The target is a DUF1579 domain-containing protein from Sphingomonadaceae.

Target sequence: MARRSHAFVAALLLIPATTQAAEPGTVAIPKAVLALEGCWLGRGSVMGKPVTLTIRAQPVALDAMLALDVESSALADANDRYAAHLIFGGTDKPHPITGFWADSFGGAFTAVGEGESRPDGFDIGYAYPDATFVNRWRIDGAQLTWEIVARDGANAEKAFASYTLRRTTCTPA

Starting nanobody, numbered sequentially along the chain: QVQLVESGGGLVQAGGSLRLSCAASGFPVSFGNLAWYRQAPGKEREWVAAILASDGSTKYADSVKGRFTISRDNAKNTVYLQMNSLKPEDTAVYYCYVRLYHSYWGQGTQVTVSA

The two are predicted to dock like this:
């Protein structure tokens, strides 16, 4: 009566090796993007204006996407502020990183981004009528650099923004 | 270096017209949201008109709707404010402005509307 082990072995051999997404395009957040998770504080320049910058990055949408809350203020005028909400995710398309850019300019000035992982970060481009704004994210331990260039139709690049940040403790909301 | 240089201000009688120009350098005007602000003596600086980089759409303060028109010329890297049916209440220093994430201001041009 106690010799029915054949069903047990067959069930174990049928355990799916598929821990992969069930549907096309359902892809985990790339590791290069996840490296942004947490809080960052730093400084930079936007078209020559010195600024301070904070980033809060956290998983959203049942951990399918990473969202960033970006805030910056001009060093010379704390009332000169900018804010952006960036969302990143993975895809199995030729450009494996997808993003969405929304900012304090409002809903008419949003953009979808397409990007790729790099050994120490990732690149993502946002297409606008007159230029693609290429963002270069680089992480080296507790240091983050974020560069934005405007690339025209001839692939010439003009510097737009550059930031250097360090990991910091997240403050309560 | 971002620079914005306004011109075209002056003295005009009520009911008259002026066209302000803002010559931009150091960036293409298509990169940012462009606006005109004004400041009357003893008052706070107030928004007047804007043109959005995204689609070129325009917005106006209620006090100037139907009288003022903002436009831009990407080839000349210049933004304009056409001011019609001017009133004494339009007397102010007019500032060209761009948002490139952060704010950049011109030095201003005086508009004086006599009764």
């Amino acid at each position: 009566m106690a010799r029915r082990s054949h069903a047990f072995v067959a069930a174990l051999l049928l355990i799916p090796a598929t821990t992969q997404a069930a549907e096309p395009g359902t892809v985990a957040i790339p590791k290069a993007v996840l490296a942004l998770e947490g809080c960052w504080l730093g400084r930079g320049s936007v078209m020559g204006k010195p600024v301070t910058l904070t980033i809060r990055a956290q998983p959203v949408a049942l951990d399918a996407m990473l969202a960033l809350d970006v805030e910056s203020s001009a060093l010379a005028d704390a009332n000169d502020r900018y804010a952006a909400h960036l969302i990143f995710g993975g895809t199995d398309k030729p450009h494996p990183i997808t993003g969405f850019w929304a900012d304090s300019f409002g809903g008419a000035f949003t953009a979808v981004g397409e990007g790729e992982s790099r050994p120490d970060g990732f690149d993502i481009g946002y297409a606008y009528p007159d230029a693609t704004f290429v963002n270069r994210w680089r992480i080296d331990g507790a240091q983050l650099t974020w560069e934005i260039v405007a690339r025209d139709g001839a692939n010439a690049e003009k510097a737009f923004a550059s930031y250097t940040l360090r990991r910091t403790t997240c403050t309560p909301a | 270096q971002v620079q914005l240089v306004e011109s075209g201000g002056g003295l005009v009688q009520a009911g008259g017209s002026l066209r302000l120009s803002c010559a931009a350098s150091g960036f293409p005007v298509s990169f940012g949201n462009l606006a005109w602000y004004r400041q009357a003596p003893g008052k706070e600086r107030e928004w007047v008109a804007a043109i959005l980089a995204s689609d070129g759409s325009t917005k106006y303060a209620d006090s100037v709707k139907g009288r003022f028109t903002i436009s831009r010329d990407n080839a000349k890297n210049t933004v304009y404010l056409q001011m019609n049916s001017l009133k004494p209440e339009d007397t102010a220093v007019y500032y060209c402005y761009v948002r490139l994430y952060h704010s950049y201001w011109g030095q201003g041009t005086q508009v004086t509307v006599s009764a």

Every structure and every effect on binding described here is computed by a model, not measured.

The starting nanobody is the first reference. Its Ser54 (CDR2) rests on target Phe109, and its Arg99 (CDR3) on target Phe105. What happens with S54D and R99D?

Prediction: The variant scores below the reference, and the model cannot place it with confidence. Two carboxylates beside aromatic rings are plausibly a poor match, though either edit could be responsible. Neither is kept.

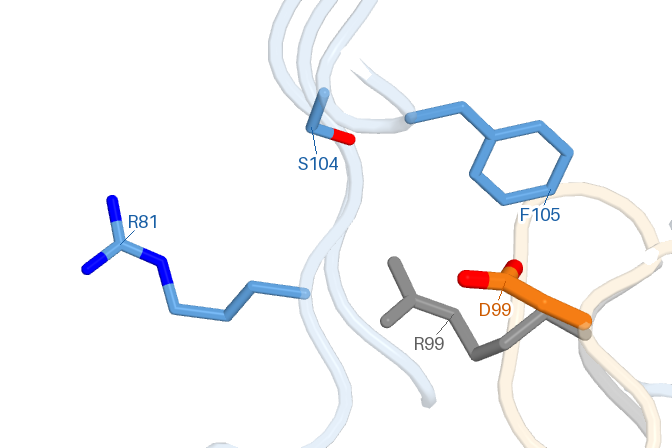
R99D near target Arg81, Ser104 and Phe105, with the old side chain gray, the new one orange and target residues blue. Dashes in these pictures mark polar contacts in a single prediction; the description keeps to bonds found in a majority of the models.

Binder Phe31 (CDR1) touches target Phe133 and Ala150, while binder Tyr101 (CDR3) lies against target Val46, Tyr82, Trp101, Ile148 and Phe160. How do F31Y and Y101L fare together with S54F, at the serine beside target Phe109?

Prediction: This variant outperforms the reference in silico and replaces it, carrying all three edits forward. Tyr31 adds target Ala131, and Phe54 reaches target Tyr128, Pro129 and Phe133. Leu101 retains only target Val46, Tyr82 and Phe160. Broader coverage of the aromatic patch may explain the gain, but no edit is isolated.

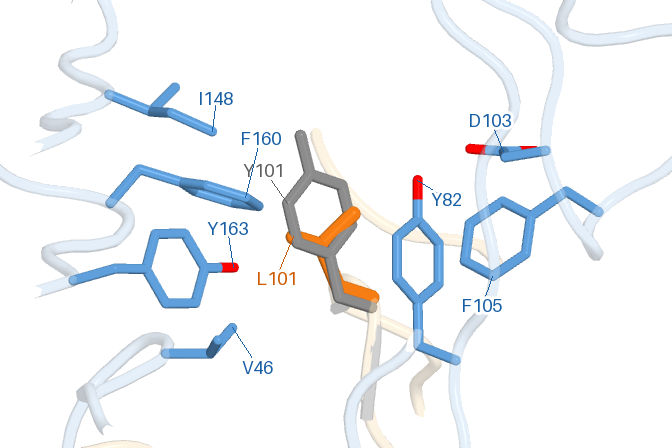
Y101L among target residues including Val46, Tyr82, Ile148 and Phe160.

In CDR1, Gly26 grazes target Met47 and Lys158, and Pro28 rests on that lysine. What follows from G26W and P28D, plus F54I at the ring contacting target Tyr128, Pro129 and Phe133?

Prediction: Binding is predicted to weaken, so the reference stays. Trp26 only brushes the methionine, Asp28 forms no salt bridge with the lysine, and Ile54 retains just Tyr128. New hydrogen bonds from binder Asn74 and Arg99 to target Asp130 and Ser104, respectively, apparently fail to offset the lost packing.

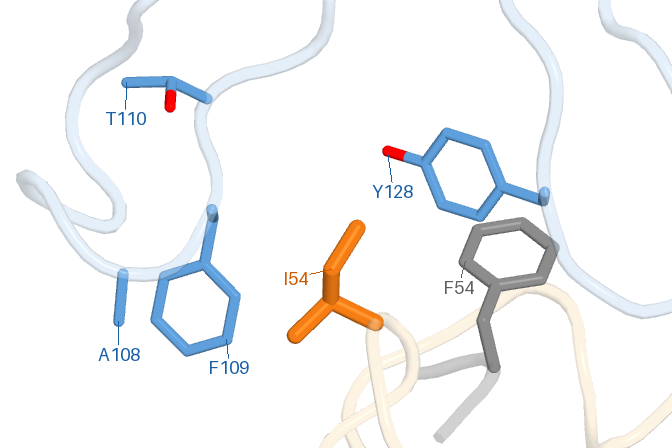
F54I near target Phe109 and Tyr128, with the old binder laid onto the new pose.

Binder His102 (CDR3) sits in a pocket of target Val46, Lys49, Val51, Ser72, Ser73, Asp80, Arg81 and Tyr82, hydrogen bonding to Ser72 and Asp80. Binder Leu52 (CDR2) and Arg99 touch target Phe109 and Phe105, respectively. What do L52F, R99Y and H102K do?

Prediction: The variant is far less likely to bind, by the model, and is dropped. No reliable pose emerges. A flexible, charged lysine may suit the partly nonpolar pocket poorly, but the two new rings could also contribute.

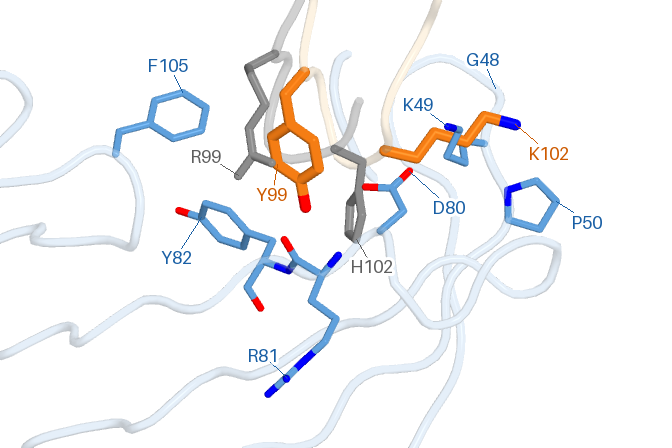
H102K and R99Y near target Lys49, Asp80, Tyr82 and Phe105, with the variant laid onto the earlier design's pose.

How does H102V in the same pocket fare alongside G26Q, at the glycine skimming target Met47 and Lys158?

Prediction: It scores far below the reference, which stands. Val102 reaches only target Val46, Lys49 and Val51, losing the histidine's hydrogen bonds. Binder Gln26 gains a backbone hydrogen bond to target Lys158, and binder Ser103 gains a bond to target Asp80. An underfilled pocket is the likeliest explanation.

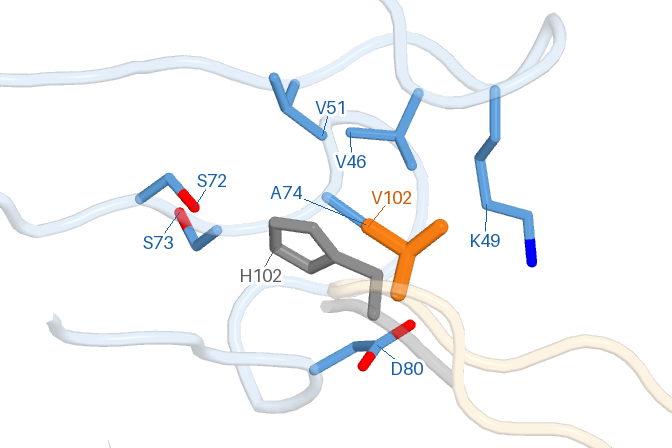
H102V with target residues including Val46, Lys49, Val51, Ser72 and Asp80.

Next to the pocket-filling His102, binder Ser103 hydrogen bonds through its backbone to target Lys49 and Asp80. What is expected of H102F with S103R?

Prediction: The pair is predicted to strengthen binding, and this variant becomes the reference. Phe102 gives up the histidine's hydrogen bonds but touches all the same target residues, plus Ala74. Arg103 preserves the backbone bonds and adds a salt bridge to target Asp80 and a hydrogen bond to the backbone of target Asn79. Nonpolar filling and charge pairing may both help.

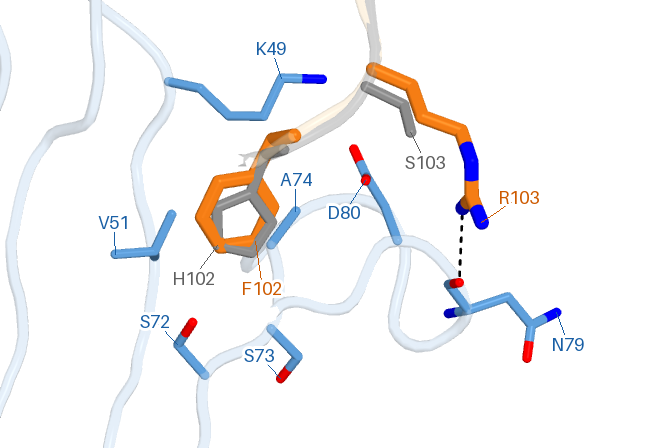
H102F and S103R with target residues including Val51, Ala74, Asn79 and Asp80.

Binder Val29 (CDR1) has no lasting target contact, whereas Phe54 now spans target Phe109, Tyr128, Pro129 and Phe133. What comes of V29F and F54T?

Prediction: The variant scores about level with the reference and is not adopted. Phe29 also makes no lasting contact, and Thr54 touches only target Ala108 and Phe109. Binder Val2 and Phe27 gain contacts with target Met47, and binder Pro28 with target Phe133, while binder Ser30, Tyr31 and Asn33 each lose one. These shifts may balance out.

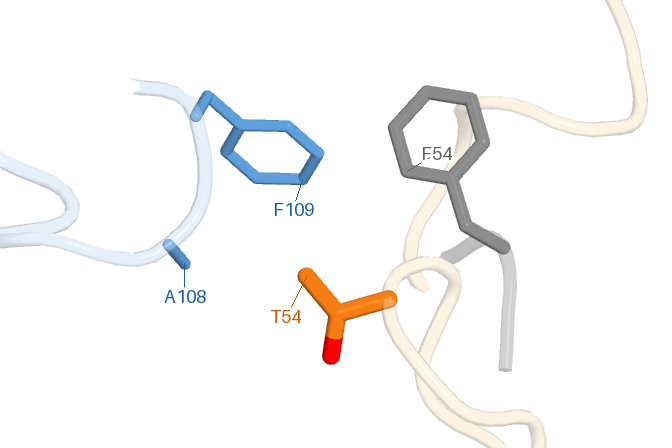
F54T beside target Ala108 and Phe109, with the old binder laid onto the new pose.

Binder Tyr31 covers target Ala131, Phe133 and Ala150, and Arg103 pairs with target Asp80. What if Y31F and R103S accompany F54T on the aromatic patch?

Prediction: This combination is far inferior by the score and is discarded. Phe31 keeps the tyrosine's contacts, but Thr54 touches only target Phe109, and Ser103 retains only its backbone bonds. Losing both packing and a salt bridge probably accounts for the drop.

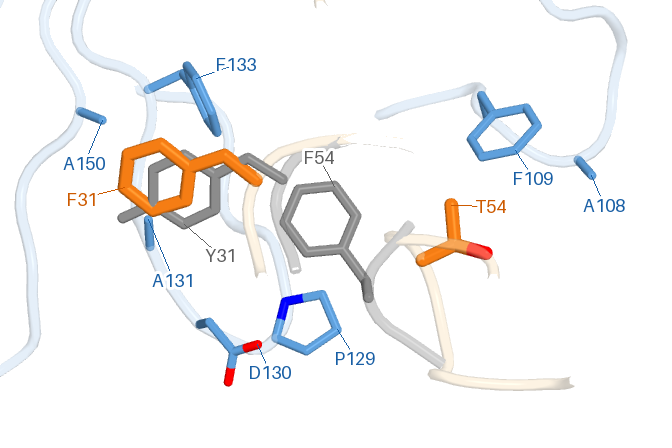
Y31F and F54T with target residues including Phe109, Ala131, Phe133 and Ala150.

How do Y31F, over target Phe133, and R103S, beside target Asp80, fare when Phe54 stays in place?

Prediction: The variant underperforms in silico, though less severely, and the reference holds. Phe31 again preserves the packing, pointing tentatively to the loss of Arg103, even though binder Arg99 now pairs with target Asp80 and binder Tyr104 touches target Met47. Comparison with the previous variant suggests that Phe54 is preferable to threonine in this background.

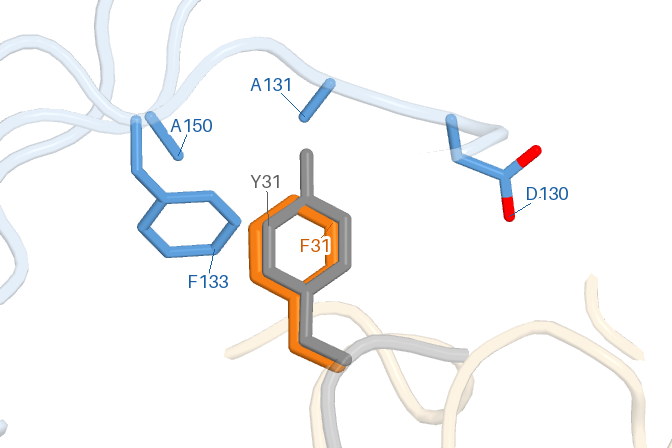
Y31F beside target Asp130, Ala131, Phe133 and Ala150.

Binder Asn33 (CDR1) touches target Phe109. Binder Tyr104 (CDR3) leans on target Lys49 and hydrogen bonds to the backbone of target Val46. What do N33K and Y104G bring?

Prediction: Binding is predicted to weaken sharply, with no dependable pose, and both edits are dropped. Glycine removes the ring and hydroxyl and may loosen the loop, while lysine puts charge near an aromatic surface. Their effects cannot be separated.

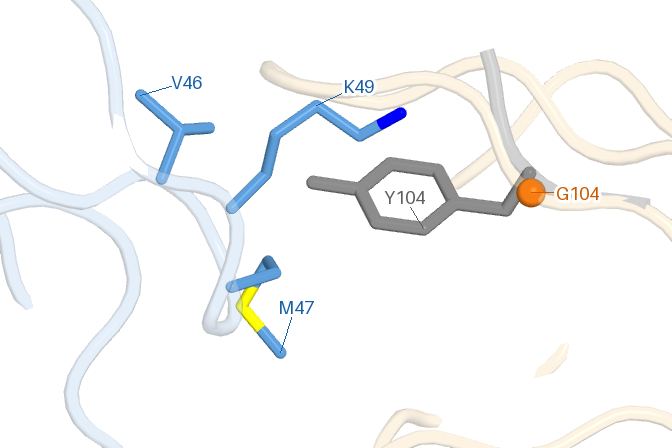
Y104G near target Val46, Met47 and Lys49, with the variant laid onto the earlier design's pose.

Binder Asn33 and Phe54 both touch target Phe109, and Phe102 fills the pocket. What is the effect of N33Q, F54E and F102M?

Prediction: The variant scores far below the reference and is set aside. Gln33 loses steady contact, Glu54 touches only target Ala108, and Met102 misses target Ser72, Arg81 and Tyr82. Binder Arg99 and Arg103 rearrange their hydrogen bonds, but probably cannot make up for thinner packing at both sites.

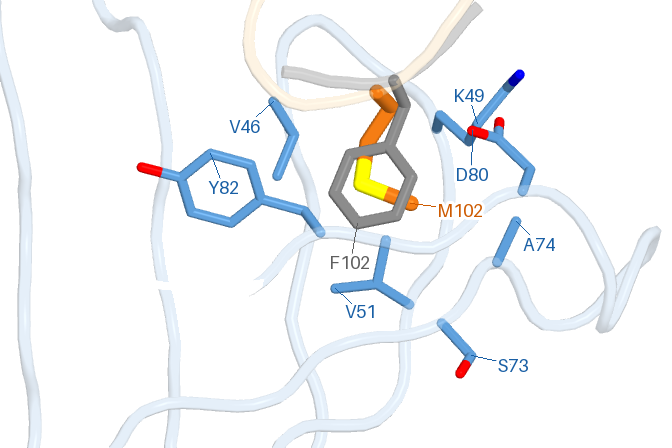
F102M among target residues including Val46, Val51, Ala74, Asp80 and Tyr82.

Consider F54Y on the aromatic patch, F102L in the pocket and Y104F at the tyrosine bonded to target Val46. How does this set compare?

Prediction: By the model, it is much less likely to bind, so the reference is unchanged. Without a trustworthy pose, contacts cannot explain the result. Even chemically modest edits can be costly together.

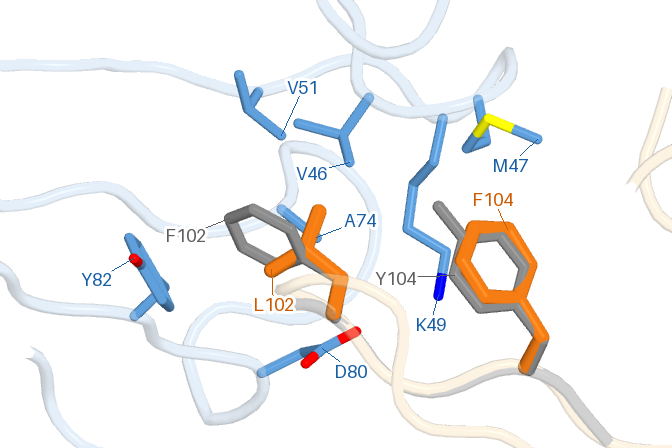
F102L and Y104F with target residues including Val46, Lys49, Val51 and Tyr82.

Binder Leu101 lies against target Val46, Tyr82 and Phe160. What happens when L101I joins Y31F, over target Phe133, and R103E, at the salt bridge to target Asp80?

Prediction: The variant underperforms badly in silico and is not kept. Phe31 and Ile101 preserve their contacts, and binder Leu52 picks up target Phe109. Glu103 keeps the backbone bonds but places negative charge beside target Asp80, making repulsion the leading suspect.

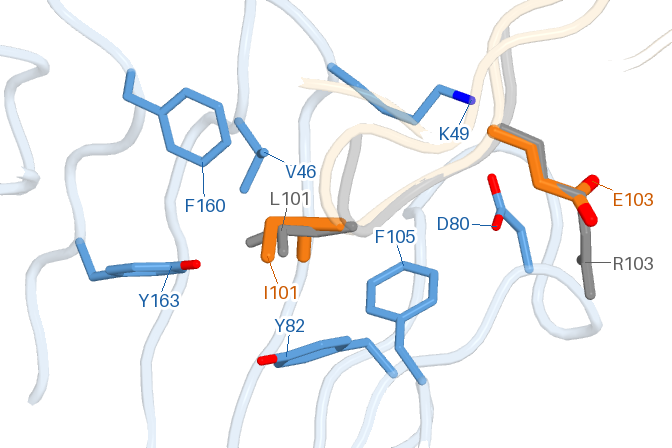
L101I and R103E with target residues including Val46, Asp80, Tyr82 and Phe160.

Binder Ala53 (CDR2) touches target Phe109, Tyr31 covers target Ala131, Phe133 and Ala150, and Tyr104 bonds to target Val46. What do Y31V, A53F and Y104F yield?

Prediction: The result is far inferior by the score, leaving the reference in place. Val31 retains only target Phe133. Phe53 reaches target Tyr128 and Phe133, perhaps displacing binder Phe54, which loses target Pro129 and Phe133. Phe104 touches target Met47 and Lys49 but lacks the hydroxyl's bond, and binder Ser30 loses its bond to target Asp130. Any of these losses could matter.

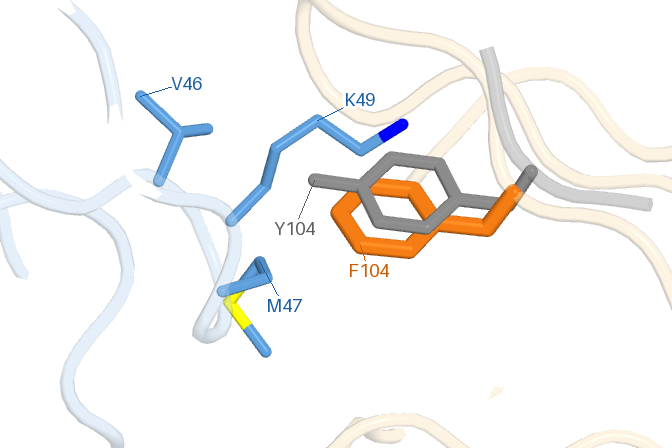
Y104F beside target Val46, Met47 and Lys49.

Binder Ser30 (CDR1) hydrogen bonds to target Asp130, and Phe102 reaches across the pocket to target Ala74. How do S30R and F102Y fare?

Prediction: They are predicted to weaken binding greatly and are not retained. Arg30 touches the aspartate without a hydrogen bond or salt bridge. Tyr102 bonds to target Ser72 but loses target Ala74 and Arg81. Its hydroxyl may shift the ring, though Arg30 could be equally responsible.

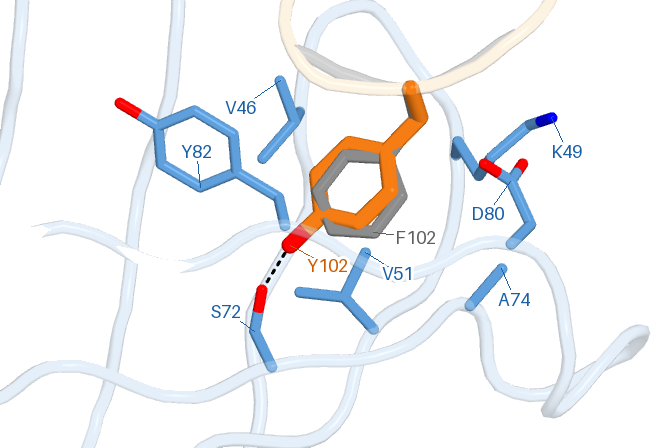
F102Y with target residues including Val51, Ser72, Ala74 and Asp80.

The best design carries F31Y, S54F, Y101L, H102F and S103R. It scores far above the starting nanobody, with moderate confidence in its predicted interface.

Its sequence: QVQLVESGGGLVQAGGSLRLSCAASGFPVSYGNLAWYRQAPGKEREWVAAILAFDGSTKYADSVKGRFTISRDNAKNTVYLQMNSLKPEDTAVYYCYVRLLFRYWGQGTQVTVSA

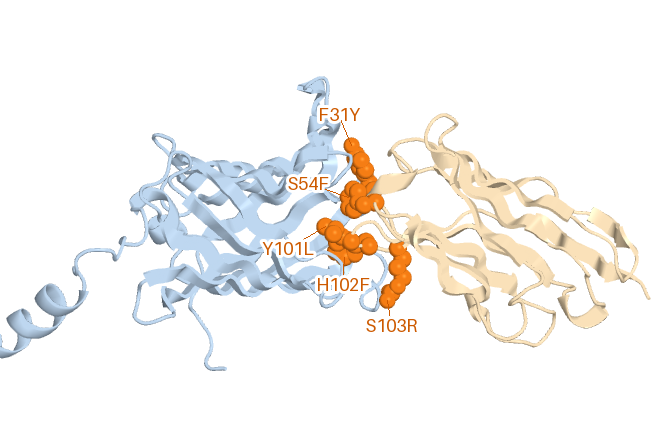
The final complex, with the target pale blue, the binder pale orange and side chains that differ from the start as orange spheres.

For this target, the predictions favor an interface centered on CDR3: nonpolar Leu101 against target Val46, Tyr82 and Phe160, Phe102 filling the pocket by target Val51 and Ala74, positive Arg103 beside target Asp80, and Tyr104 offering a hydroxyl to the target's backbone. At the aromatic patch around target Phe109, Tyr128 and Phe133, they favor rings at binder positions 31 and 54, although threonine at 54 is tolerated alongside Phe29. Small, polar Ser30 suits target Asp130.

The predictions disfavor acids at binder positions 54, 99 and 103, non-aromatic residues or tyrosine at 102, and losing Tyr104. Since every variant combines edits, these individual preferences remain inferences.